Fitting a minibinder to a strand edge and helix of RsmD

An exposed strand edge beside a helix poses a double chemical problem. Its backbone offers hydrogen bonds that require precise alignment, while the surrounding side chains mix greasy surfaces with positive charges. Our example is RsmD, the 16S rRNA (guanine(966)-N(2))-methyltransferase from Spirochaetales, faced with a 78-residue minibinder. Every structure and outcome here is computed, and none has been checked by experiment.

The target sequence is MRITGGQYRGRTVFCPKGEIRPAMDRMRTSLFSILGSLDGLSFLDLFSGSGLVAIEAASRGALELDLVEKDFGKKATILRNLSWVEQTARLHMADVRVFLKRAERRWDLIYADPPFPMEGKLEILELVDKKGLLSPGGSLLMHYPGEETYPEKVGALNRYDFRTYGRSHVVFYKTED

The starting binder is MTYSFVVRLPSALVEAKREEGSEEARAADEEIRETLRDLFEIHRELAKDAPAPPLSIEVKRVDGGRDIELDVRMEVID

In the starting model, the binder's second strand pairs with the target's edge: L55, I57 and V59 form backbone hydrogen bonds to target M93, L91 and A89, respectively. The binder's F40 and H43, on its helix, rest against target K75 and F72, and a loop carrying V14 and A16 meets target R80. This design is the current lead until a variant outranks it.

We begin with F40Y+H43F+P53M+V59F, which ranks far lower. In the lead, V59 sits within the paired strand against target L82, F40 and H43 meet the target's helix, and loop residue P53 grazes target M93. The variant has no reliable docked arrangement. Phenylalanine may crowd the space valine occupies, but any of the four mutations could be responsible.

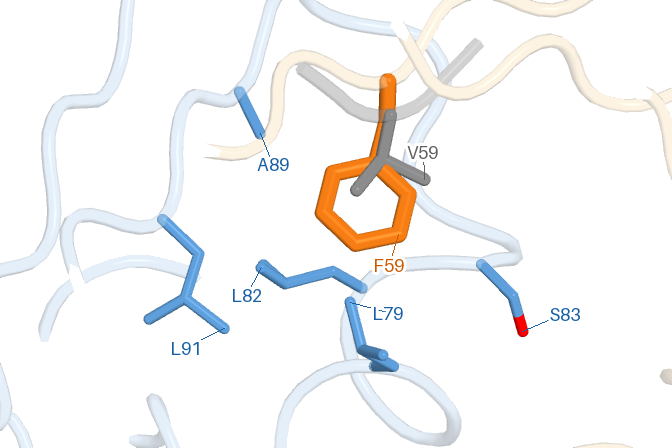
V59F is shown near target L79, L82 and A89, with the old side chain gray, the new one orange and target residues blue. Throughout, dashed lines are the polar contacts of just the one model drawn; the text counts only contacts that most of the models share.

P54I, on the binder's second strand, brings a predicted gain. Proline contacts only target R102, whereas isoleucine also reaches A94 and V98. A branched hydrocarbon plausibly suits these small nonpolar residues and the arginine's carbon stem, and removing proline may also help the backbone extend. This variant becomes the current lead.

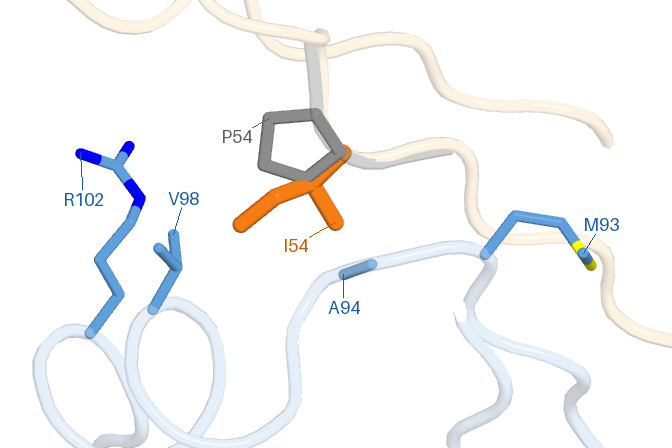
P54I is shown with target M93, A94, V98 and R102.

Next door, L55Q produces a large predicted loss. Leucine lies against target M93 while the two backbones hydrogen-bond, and with glutamine the binder no longer docks convincingly. Glutamine could make the same backbone bond, so the likely trouble is a polar amide placed against a greasy methionine.

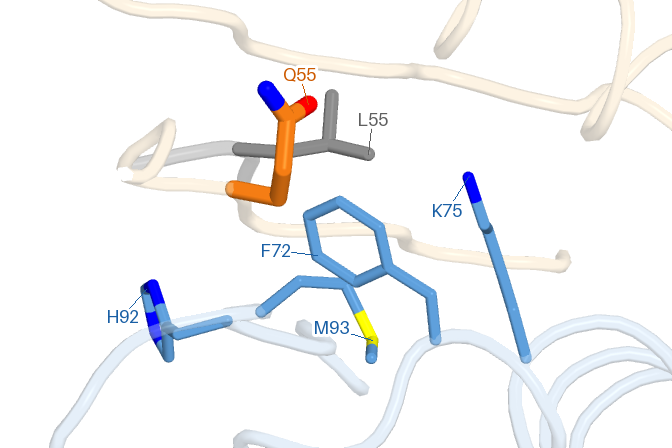
L55Q, overlaid on the earlier design's pose, is shown with target F72, K75, H92 and M93.

The combination H43F+I57V+E58T+I77A leaves the ranking about unchanged. Phenylalanine still meets target F72, and valine keeps both the contact with target L79 and the backbone bond to L91. Threonine touches target R90 without glutamate's salt bridge, while alanine hardly reaches target R102. New contacts elsewhere, including a salt bridge from binder D29 to target R80, may offset these losses. We keep the current lead.

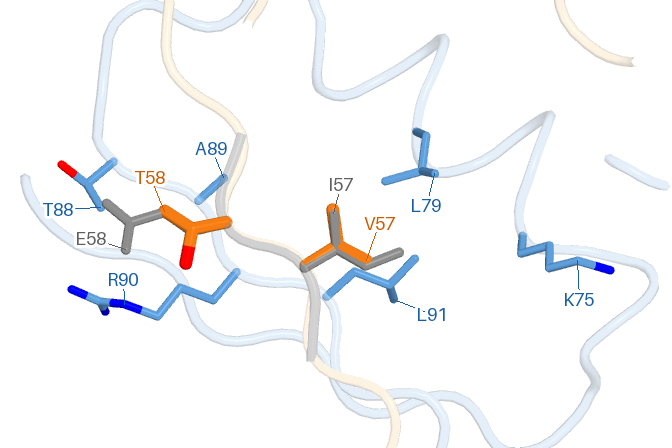
I57V and E58T are shown near target L79, R90 and L91.

E15R+F40N+E58S+I77F is also predicted to be harmless, with no gain to carry forward. On the binder's helix, asparagine replaces aromatic packing on target K75 with a hydrogen bond, a reasonable exchange since lysine offers both a carbon stem and an amine. Arginine loses E15's contact with target W84, serine only brushes target A89 and R90, and phenylalanine stays against target R102. The salt bridge to R90 again seems dispensable, at least in this company.

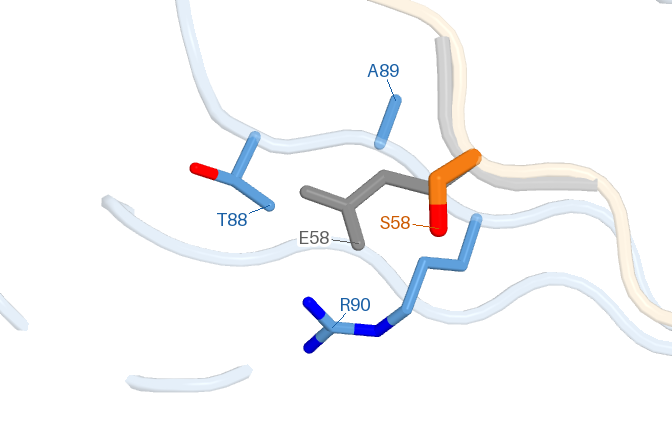
E58S is shown with target T88, A89 and R90.

E58F, by itself, ranks lower. The ring lies against target R90 but cannot pair with its charge, and binder E75 also loses its salt bridge to target R102. Since threonine and serine are tolerated in combinations, lost charge may not be the whole explanation. A bulky nonpolar group may simply suit this spot less well than a polar one.

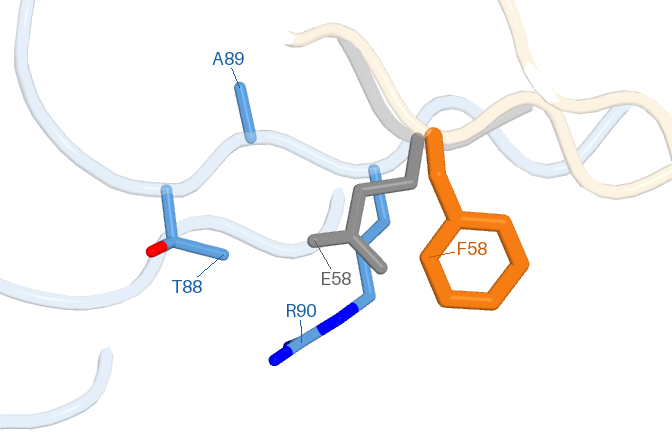
E58F is shown with target T88, A89 and R90.

With S56T, on the same strand, the prediction holds level. Threonine retains serine's hydrogen bond to target H92 and adds some packing against it. The shared hydroxyl probably accounts for the tolerance, but the extra methyl earns no clear advantage, so serine stays.

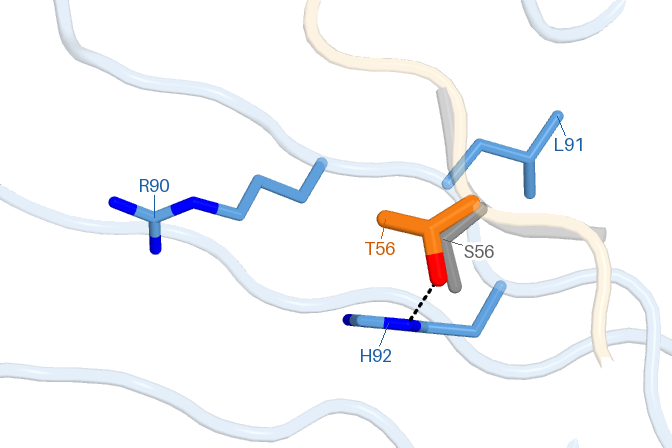
S56T is shown with target R90, L91 and H92.

For P10D+K17R+P53K+R73F, the result is a large predicted loss. No dependable pose emerges, although binder P10, K17 and R73 have no lasting target contacts in the lead and P53 only skims target M93. The contacts do not explain this. An effect on the binder's own shape is possible, but we cannot assign it to one mutation.

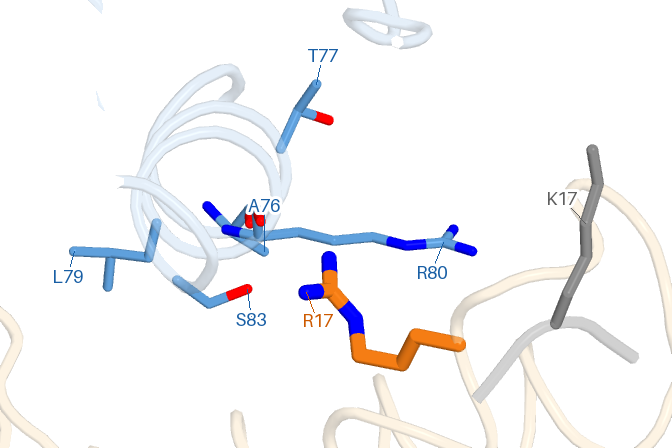
K17R, overlaid on the earlier design's pose, is shown near target A76, R80 and S83.

I68T, in the binder's third strand, is predicted to be harmful. Isoleucine rests on target S83, near the end of the target's helix, and threonine scarcely reaches it. Binder V14 also loses its packing on target R80, though new contacts form with target F14 and A76. The shorter, more polar side chain probably covers this end of the site less well.

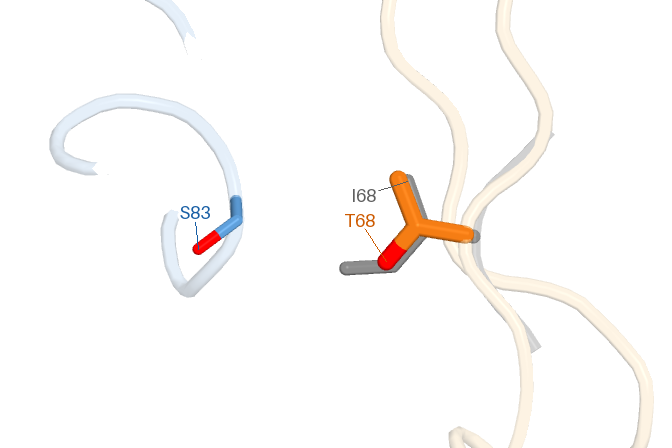
I68T is shown with target S83.

Then comes P53Y, which ranks far lower. A slight touch on target M93 gives way to a complex with no trustworthy pose. Such a faint contact cannot explain the loss. Tyrosine may disturb the loop leading into the paired strand, although that is conjecture.

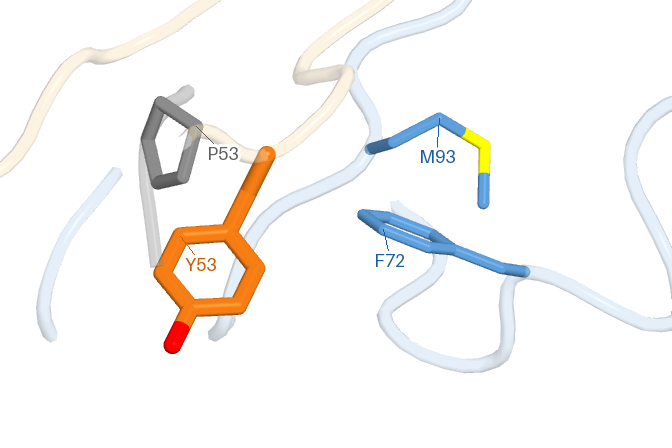
P53Y, overlaid on the earlier design's pose, is shown with target F72 and M93.

I54E gives a predicted loss. Isoleucine's packing on target A94, V98 and R102 is replaced by glancing contacts with H92, F99 and R102. Despite the nearby arginine, glutamate forms no salt bridge. This patch appears to prefer hydrocarbon to a carboxylate, which is costly to draw out of water.

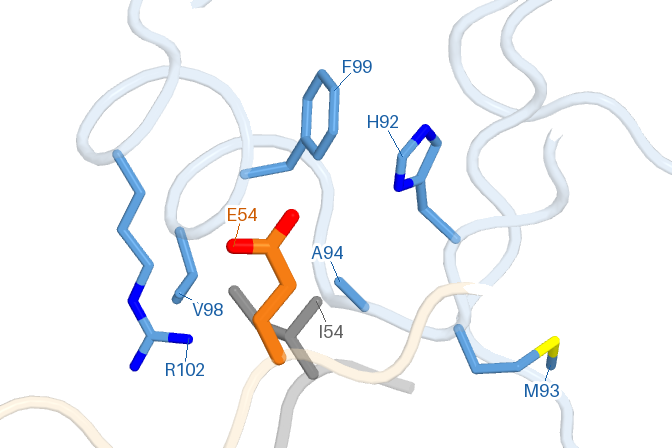
I54E is shown near target H92, A94, V98, F99 and R102.

The set R8E+H43L+I54L+S56N falls far below the current lead. Binder R8 has no regular target contact, but H43 meets target F72, I54 covers the patch around target V98, and S56 hydrogen-bonds to target H92. With three interface positions altered together, the model finds no convincing placement, and the cause remains unresolved.

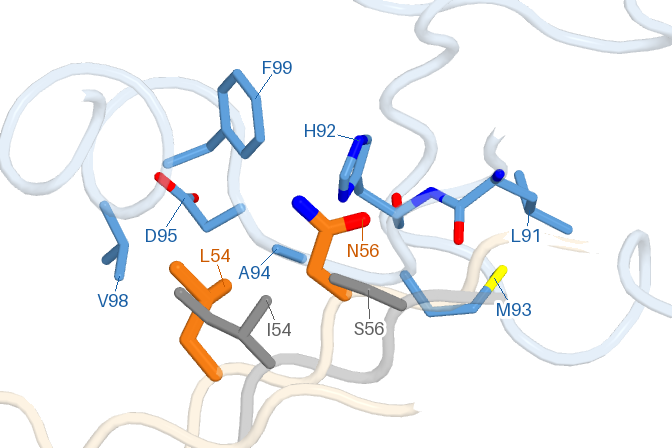
I54L and S56N, overlaid on the earlier design's pose, are shown near target H92, A94 and V98.

F40L+I54L+L55I+E58V ranks lower as well. The pose shifts, with L40 losing phenylalanine's contact on target K75 and binder H43 leaving target F72. L54 retains only target R102, and V58 touches target R90 without a salt bridge. I55 preserves the backbone bond to target M93 and packs on both M93 and F72. The strand pairing thus survives here, and a looser fit of the binder's helix may contribute to the loss.

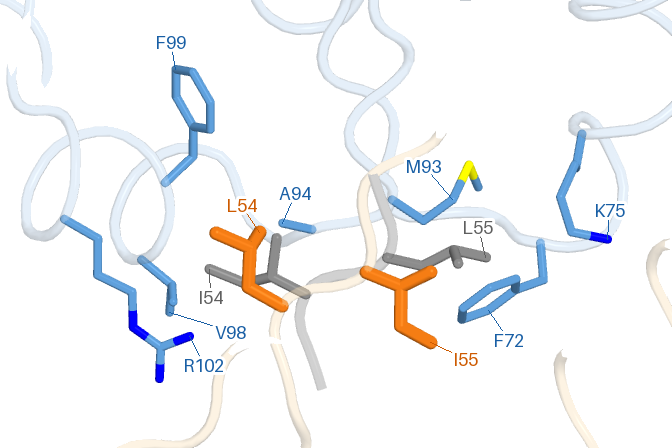
L55I and I54L are shown near target F72, M93, V98 and R102.

E75L, on the binder's third strand, is predicted to be harmless. Glutamate's salt bridge to target R102 disappears, and leucine makes only a fleeting contact there. Either that ion pair contributes little, as is common for pairs exposed to water, or a new one between binder D29 and target R80 compensates. The lead is unchanged.

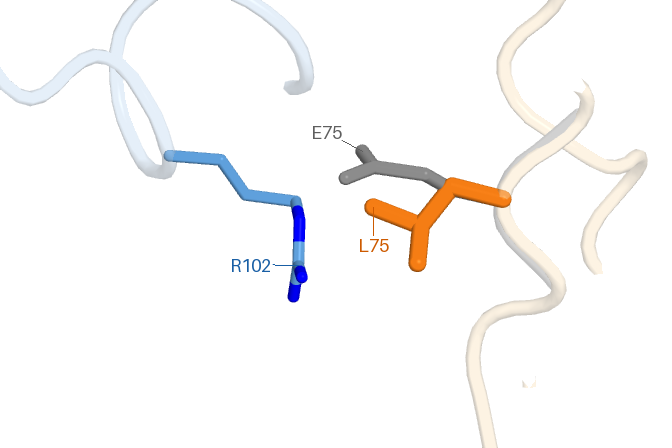
E75L is shown with target R102.

Near the binder's C terminus, I77V makes no clear difference to the ranking and is set aside. Valine still lies against target R102, while binder A52 picks up contacts with target V98 and R102. Alanine and phenylalanine also pass here in combinations, suggesting that this loop position is undemanding about size.

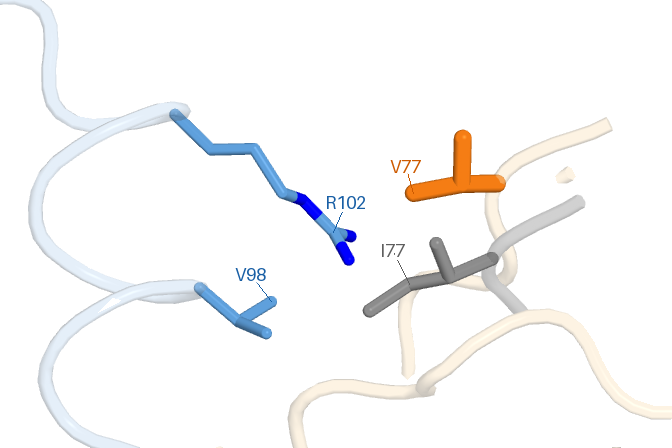
I77V is shown with target V98 and R102.

I54L, now alone, ranks about level with the current lead. Leucine keeps the contact with target R102 but gives up A94 and V98, while binder I57 gains target K75. Those two lost contacts therefore cannot by themselves explain isoleucine's advantage over proline. A sizeable aliphatic residue with an ordinary backbone may be what matters. Isoleucine remains in place.

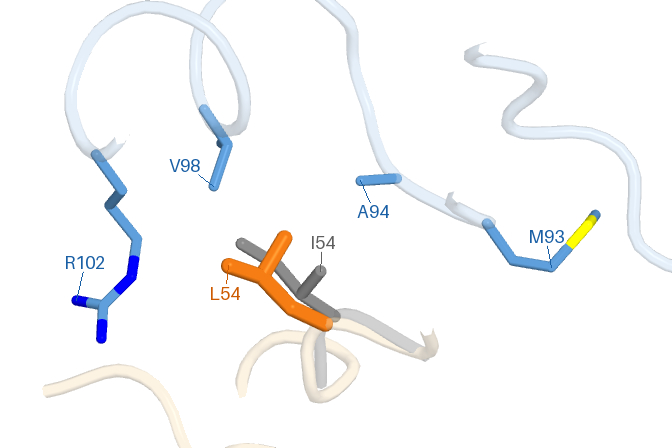
I54L is shown with target M93, A94, V98 and R102.

A16V+S22E+A52D+D67T is predicted to be helpful. A16 has no stable target contact in the lead, whereas valine reaches target F14 and R80, offering hydrocarbon to a ring and an arginine stem. Nearby, binder E15 gains a backbone hydrogen bond to R80, and binder E20 pairs with its charge and touches F14. In another loop, D52 gains packing on target V98 and a backbone hydrogen bond to R102. Binder E22 and T67 stay clear of the target. Better seating of the two loops is a plausible cause, but no mutation is isolated, and all four enter the new lead.

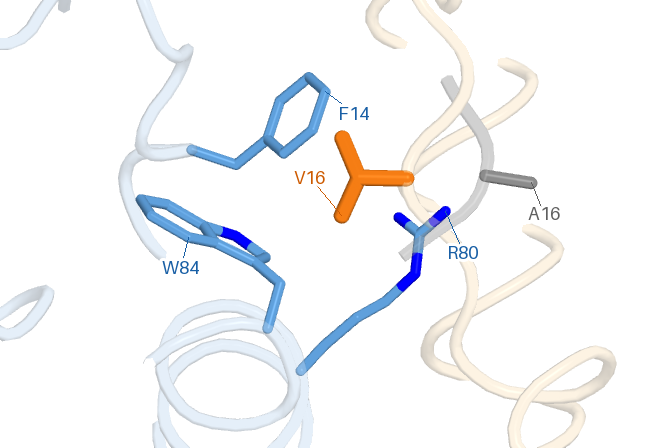
A16V is shown with target F14, R80 and W84, with the old binder overlaid on the new pose.

On that background, P53F ranks higher and becomes the current lead. Like proline, phenylalanine only grazes target M93. The additions lie on the binder's helix, where H43 reaches target M93, and R44 and A47 meet target F72. The effect therefore seems indirect, perhaps a reseating of the helix. Tyrosine differs by just a hydroxyl yet fares very poorly on the earlier lead, and we cannot tell whether that hydroxyl or the changed background, including neighboring D52, makes the difference.

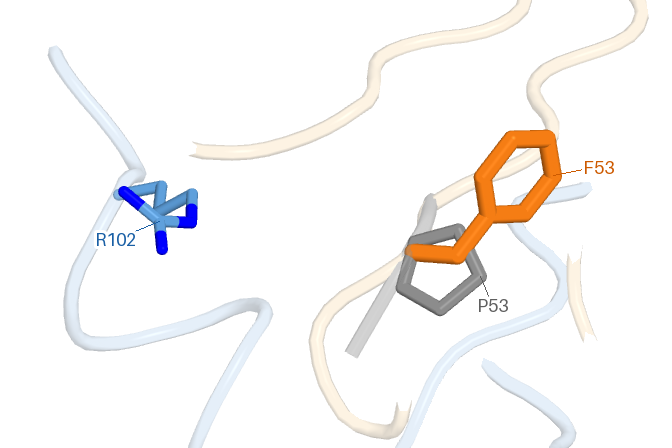
P53F is shown with target R102.

The best design overall carries A16V+S22E+A52D+P53F+P54I+D67T. It ranks far above the start and has a confidently predicted interface, in which binder D52 now forms a salt bridge with target R102.

Its sequence is MTYSFVVRLPSALVEVKREEGEEEARAADEEIRETLRDLFEIHRELAKDAPDFILSIEVKRVDGGRTIELDVRMEVID

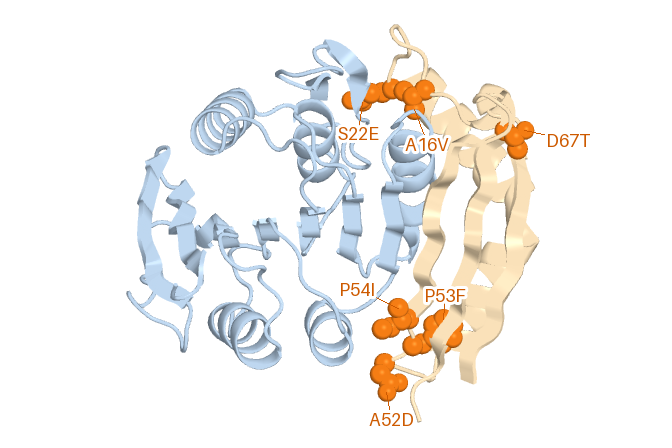
The whole final complex is shown with the target pale blue, the binder pale orange and side chains that differ from the start as orange spheres.

So what does this target want from a binder? The predictions favor a strand paired with target A89, L91 and M93, with aliphatic side chains at binder positions 55, 57 and 59 facing target M93, L79 and L82. They favor isoleucine or leucine at binder position 54, a small hydroxyl-bearing residue at 56 for target H92, a polar residue at 58 beside target R90, and isoleucine at 68 against target S83.

Around that strand, the top-ranked model lays the binder's helix across target F72, K75 and A76, sets V16 and E20 against target F14 and R80, and places D52 by target R102. Binder positions 75 and 77 appear forgiving. The predictions discourage glutamine at 55, glutamate at 54, phenylalanine at 58 and threonine at 68. Position 53 calls for particular care, since phenylalanine is favored in the final setting while tyrosine is strongly disfavored in the earlier one.